# Substitutions in a minibinder against a GATA-type domain-containing protein

Our target is a GATA-type domain-containing protein from Bacteroidia.

Target sequence: MRYKDDPRQIVVRYPSCCAKCQTRLPKGTVAYYWPRTQTLLCDGCGEPEYRSFLSAAADEDVYAGNGNPY

Starting binder: SNDEELAEKKIEFIIRFNRSQAKIFRKDPELQEENKKFLKSISNEEFAEILLDFIPDPEAEGAMKEFIRENPELISEEKGEKILSAIREKLQ

Co-folded model of the target and the binder:
Amino acid sequence: MRYKDDPRQIVVRYPSCCAKCQTRLPKGTVAYYWPRTQTLLCDGCGEPEYRSFLSAAADEDVYAGNGNPY
Amino acid sequence: SNDEELAEKKIEFIIRFNRSQAKIFRKDPELQEENKKFLKSISNEEFAEILLDFIPDPEAEGAMKEFIRENPELISEEKGEKILSAIREKLQ
């Protein structure tokens, strides 16, 4: 599922760098992209933030009655 | 050459949608050169795949039309339509 502003896990398709730690991200590397801030992060920097997003989104959906905690 | 200049325009376009890379690219001539060589070697379909990682789906066709319109000397109408067709196919 891809909403406009949701972060997404991607497989890098062009030579890039992590915005936070500056490590090189060669093609084929797993990374995390935030469309809202247009920020690309490596696995180490991005995975924890991505998991926090997923957890927060699930909790918000349950609270508002939109999600599926069932 | 036109291929070199087009690759440079593709980098500038990608950076519009992956802004975190703009400062890094400006400071790293090796990365710039690596990306130019890479972008010269890929197909229209591969370029579309790159763009769809960074451009929200509802905005992708419009953004690509703008890129094509900005570069009439580098992108023929036929080439532009092939790129747009690749984007439309991947969004289906």

Every structure and binding outcome here is a computed prediction, and none has been measured.

## N35H

Engineered into the starting binder, our first template, N35H is predicted to loosen binding. In the binder's third helix, Asn35 rests against target Pro15 and hydrogen-bonds to its backbone. Histidine turns to target Tyr14 instead, and binder Asn18 loses its own bond to that tyrosine.

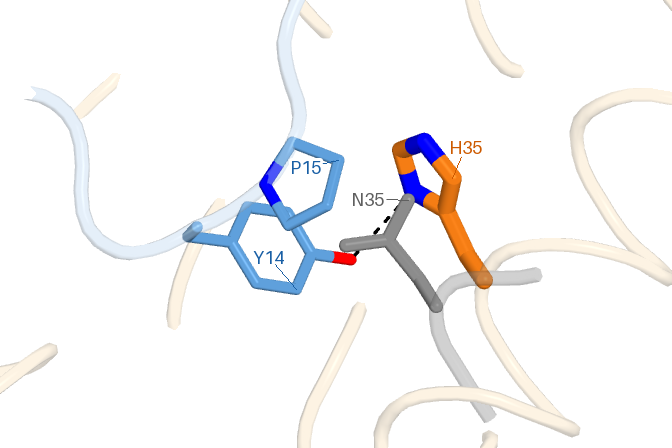
N35H beside target Tyr14 and Pro15, with the old side chain gray, the new one orange and target residues blue. Only one of the repeated predictions is pictured each time, with dashes for its possible hydrogen bonds; the description keeps to bonds found in a majority of the models.

## R19N/D28W

Next is R19N/D28W, and the modelled hold is looser. Binder Arg19 lies against target Gln38, and binder Asp28 forms a salt bridge with target Arg24, which tryptophan cannot do. This design cannot be placed reliably on the target, and we cannot separate the two substitutions.

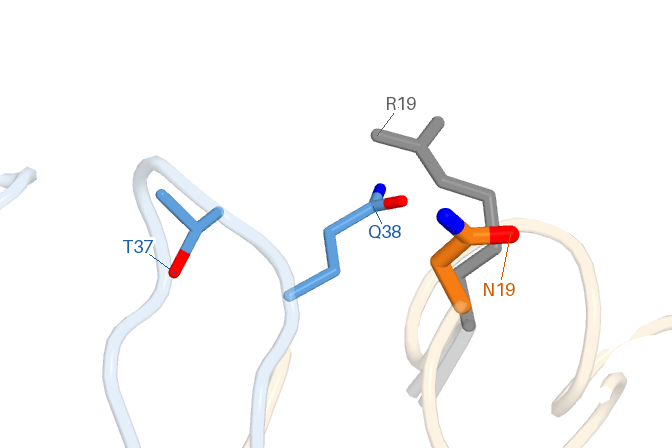
R19N near target Thr37 and Gln38.

## F54V

Let's talk about F54V, which hurts predicted binding. From the binder's fourth helix, Phe54 spans target Ile10, Tyr14 and Tyr33. Valine reaches only Tyr33, probably leaving this hydrophobic patch underfilled.

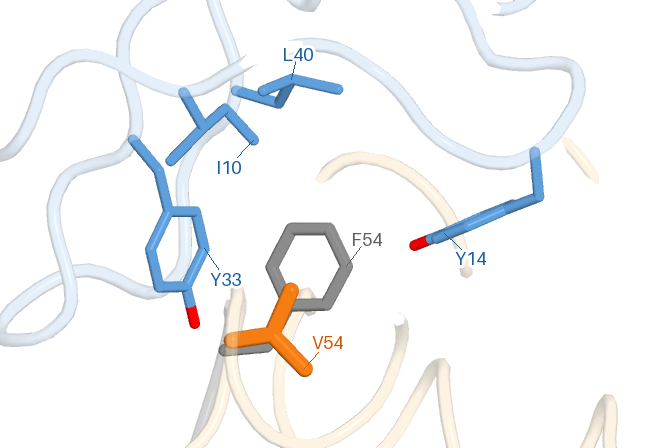
F54V with target Ile10, Tyr14, Tyr33 and Leu40.

## L31F

Given L31F, the design is expected to roughly equal the template. Leu31, in the binder's third helix, touches target Pro15 and Arg24. Phenylalanine also reaches Ser16 and Cys17, without evident benefit, so leucine stays.

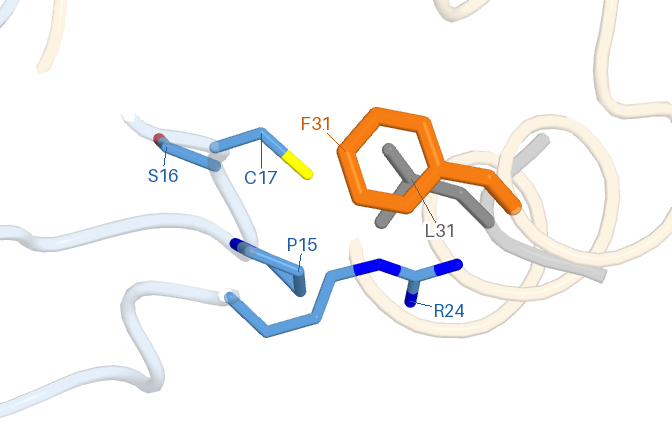
L31F with target Pro15, Ser16, Cys17 and Arg24.

## I11L/I15L

With I11L/I15L in place, predicted binding is far better. Neither isoleucine, both in the binder's first helix, steadily contacts the target, and afterward Leu15 merely grazes target Tyr14. Elsewhere, binder Gln21 gains packing against target Leu40 while other contacts come and go. Perhaps the leucines adjust the binder's own packing, but the contacts don't explain so large a gain. The pair enters the template.

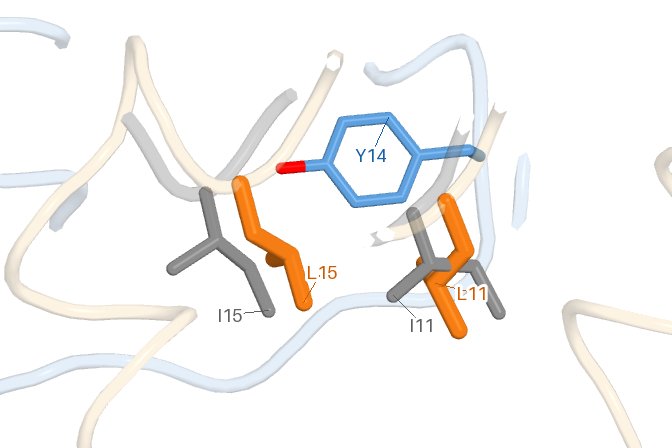
I11L/I15L with target Tyr14.

## Q21R

As a result of Q21R, much predicted affinity is lost. In the binder's second helix, Gln21 fits against target Ser16 and Leu40 and hydrogen-bonds to the Cys17 backbone. Arginine yields no dependable model of the complex, and may be too long for this site.

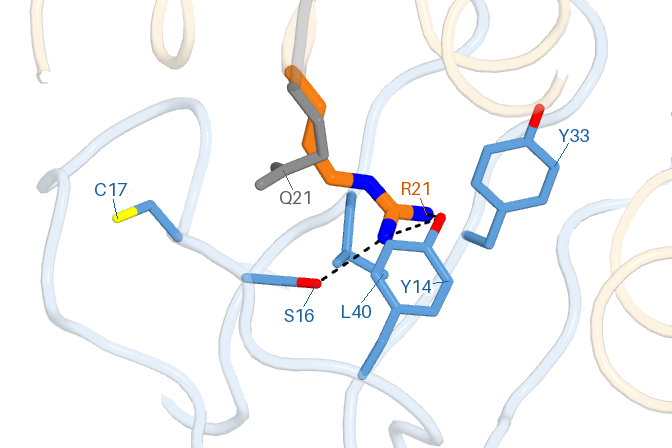
Q21R among target Ser16, Cys17 and Leu40.

## Q32F/S41K

Built into the template, Q32F/S41K roughly preserves predicted binding. Neither position in the binder's third helix holds a steady target contact before or after, which may explain the indifference. We leave both substitutions behind.

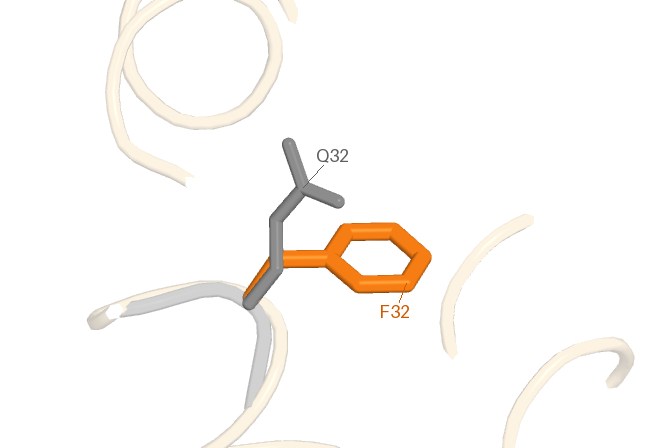
Q32F, with no target residue near enough to draw.

## Q21N

Now Q21N, and the modelled hold is tighter. Asparagine keeps glutamine's contact with target Ser16 and its bond to the Cys17 backbone, though it gives up Leu40 here. The same amide on a shorter arm seems to fit better, and Asn21 joins the template.

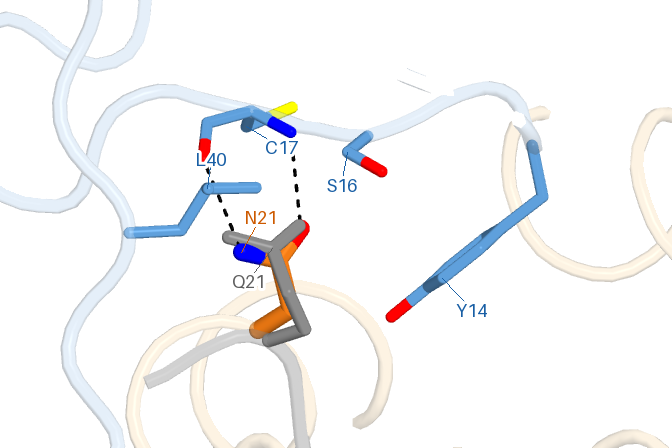
Q21N among target Ser16, Cys17 and Leu40.

## F54V on the updated template

Let's return to F54V, which hurts predicted binding here too. Valine again keeps target Tyr33 but loses Ile10 and Tyr14. Seeing this in two backgrounds suggests that the ring's reach matters.

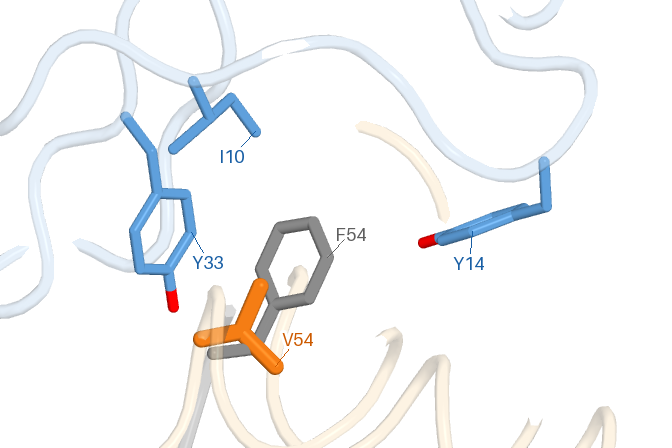
F54V with target Ile10, Tyr14 and Tyr33.

## N35H on the updated template

Given N35H, the design is expected to fall far short of the template. This time histidine retains asparagine's contacts with target Pro15 while adding Tyr14. Yet binder Asn18 again loses its bond to Tyr14, so the added contacts may come at the expense of a better arrangement.

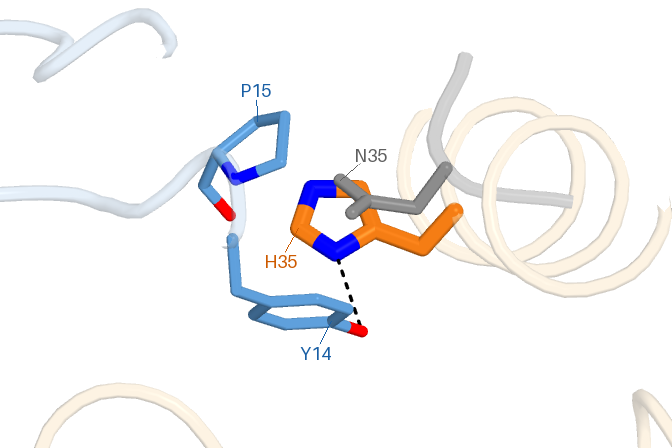
N35H beside target Tyr14 and Pro15.

## F25V

With F25V in place, predicted binding is far worse. Phe25, in the binder's second helix, only brushes target Tyr14 and Pro15, and valine makes no lasting contact. Binder Asn35 switches its hydrogen bond from Pro15 to Tyr14, and binder Asn18 lets go of Tyr14. The ring probably supports its neighbors.

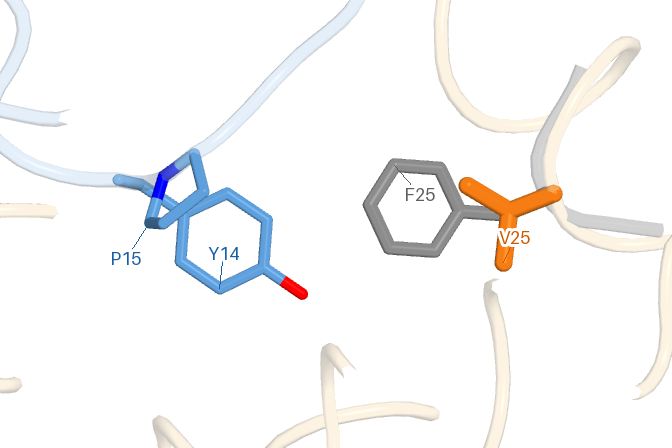
F25V near target Tyr14 and Pro15.

## N35I/F54I

N35I/F54I results in a large loss of predicted affinity. Binder Ile35 still touches target Pro15, but its side chain cannot hydrogen-bond. Binder Ile54 keeps target Tyr33 and adds a backbone bond to it, but misses Ile10 and Tyr14. Either substitution could contribute.

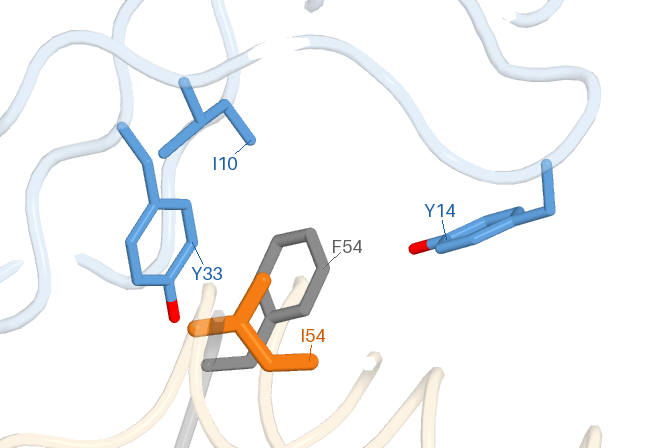
F54I with target Ile10, Tyr14 and Tyr33.

## E81R

Engineered into the template, E81R is predicted to tighten binding. Neither glutamate nor arginine steadily touches the target from the binder's sixth helix. Elsewhere, binder Ser20 trades a hydrogen bond to the target's Leu40 backbone for bonds to Thr39 and the Thr37 backbone, and binder Asn21 shifts from target Ser16 to Ala19. No direct contact explains the gain. We carry Arg81 forward.

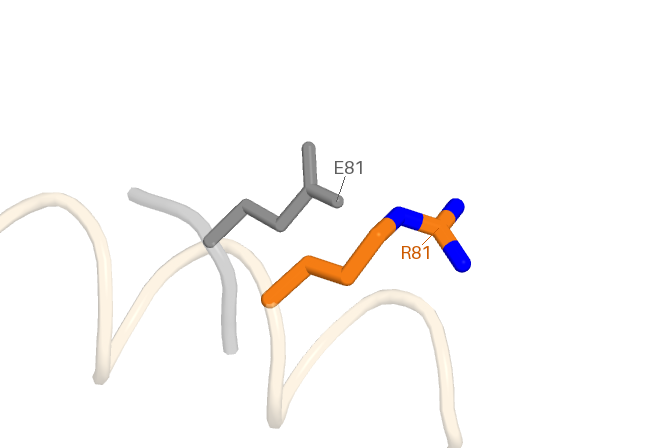
E81R, with no target residue near enough to draw.

## I24L/E59D

The change is I24L/E59D, and the modelled hold is looser. Ile24, in the binder's second helix, covers target Cys17, Ala19 and Gln22, whereas leucine meets only Gln22. Binder Asp59 keeps glutamate's salt bridge to target Lys4. Lost packing is a plausible cause, though neither substitution is tested alone.

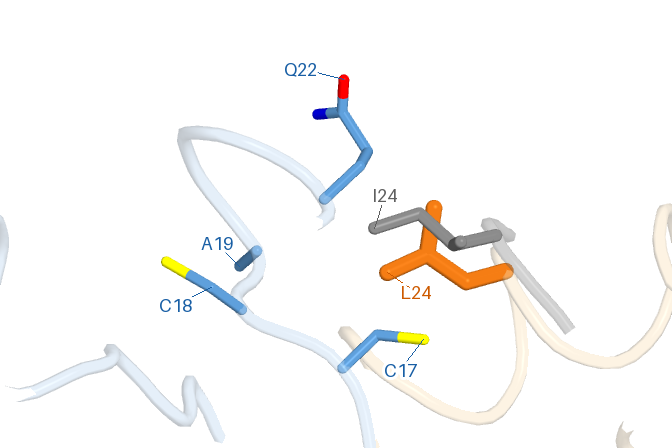
I24L with target Cys17, Ala19 and Gln22.

## S20R/F54I

Consider S20R/F54I, which hurts predicted binding. Binder Arg20 keeps the backbone pairing with target Gln38 but loses serine's bonds to Thr37 and Thr39. Binder Ile54 again misses target Ile10 and Tyr14, so both positions give something up.

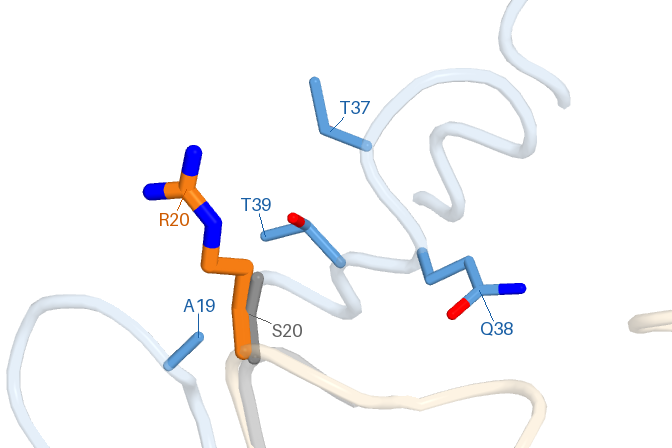
S20R beside target Thr37, Gln38 and Thr39.

## R19S/S20L

Given R19S/S20L, we expect the design to fall far below the template. Binder Arg19 and Ser20 both pair backbone to backbone with target Gln38. Ser19 instead hydrogen-bonds to target Tyr33, and Leu20 lies against Tyr33 and Leu40. These contacts apparently cannot replace the bonds along the target strand.

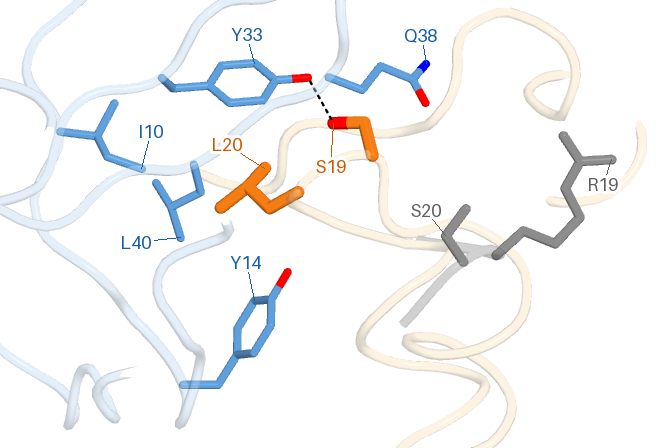
R19S/S20L near target Tyr33, Gln38 and Leu40, with the old binder laid onto the new pose.

## F17Y/N18I

With F17Y/N18I in place, predicted binding is far worse. Binder position 17 keeps its backbone bond to target Tyr33. In the adjoining loop, Ile18 touches Tyr33 but cannot make asparagine's hydrogen bond to target Tyr14. That loss echoes N35H and F25V, although F17Y may also contribute.

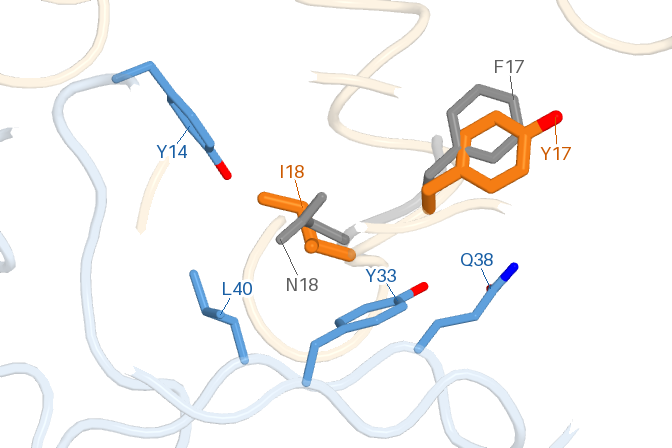
F17Y/N18I with target Tyr14, Tyr33, Gln38 and Leu40.

## I11L/I15L/Q21N/E81R

The best design overall carries I11L/I15L/Q21N/E81R. It is predicted to bind far better than the starting binder, and its interface is modelled with confidence.

Final sequence: SNDEELAEKKLEFILRFNRSNAKIFRKDPELQEENKKFLKSISNEEFAEILLDFIPDPEAEGAMKEFIRENPELISEEKGRKILSAIREKLQ

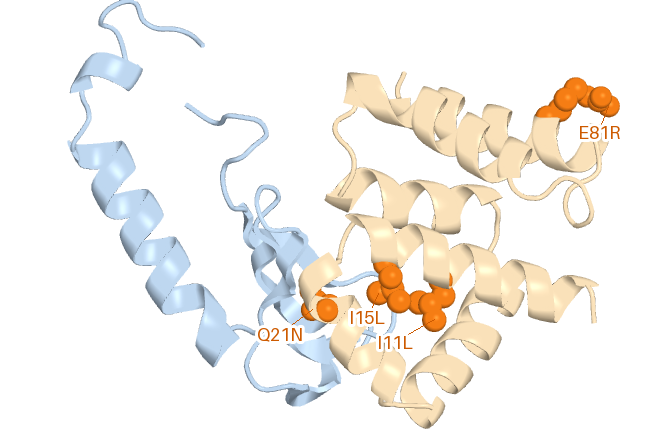
The final complex, with the target pale blue, the binder pale orange and the substituted side chains as orange spheres.

## What this target wants

So what do the predictions favor? First, they favor compact polar side chains on the binder: Asn18 for target Tyr14, Ser20 for Thr37 and Thr39, Asn21 for the Cys17 and Leu40 backbones, and Asn35 for the Pro15 backbone. Binder positions 19 and 20 should also keep their backbone pairing with target Gln38. Of these positions, only 21 and 35 are tested singly.

Second, they favor hydrophobic support, with binder Phe54 across target Ile10, Tyr14 and Tyr33, binder Phe25 beside Tyr14 and, less certainly, binder Ile24 against Cys17, Ala19 and Gln22. Behind the interface, they prefer the binder's Leu11/Leu15 pair and Arg81, for reasons the contacts leave open.

They argue against shrinking either of those phenylalanines to valine, putting arginine at binder position 21 or histidine at 35, and adding contacts at the cost of the hydrogen bonds around target Tyr14, Pro15 and Gln38.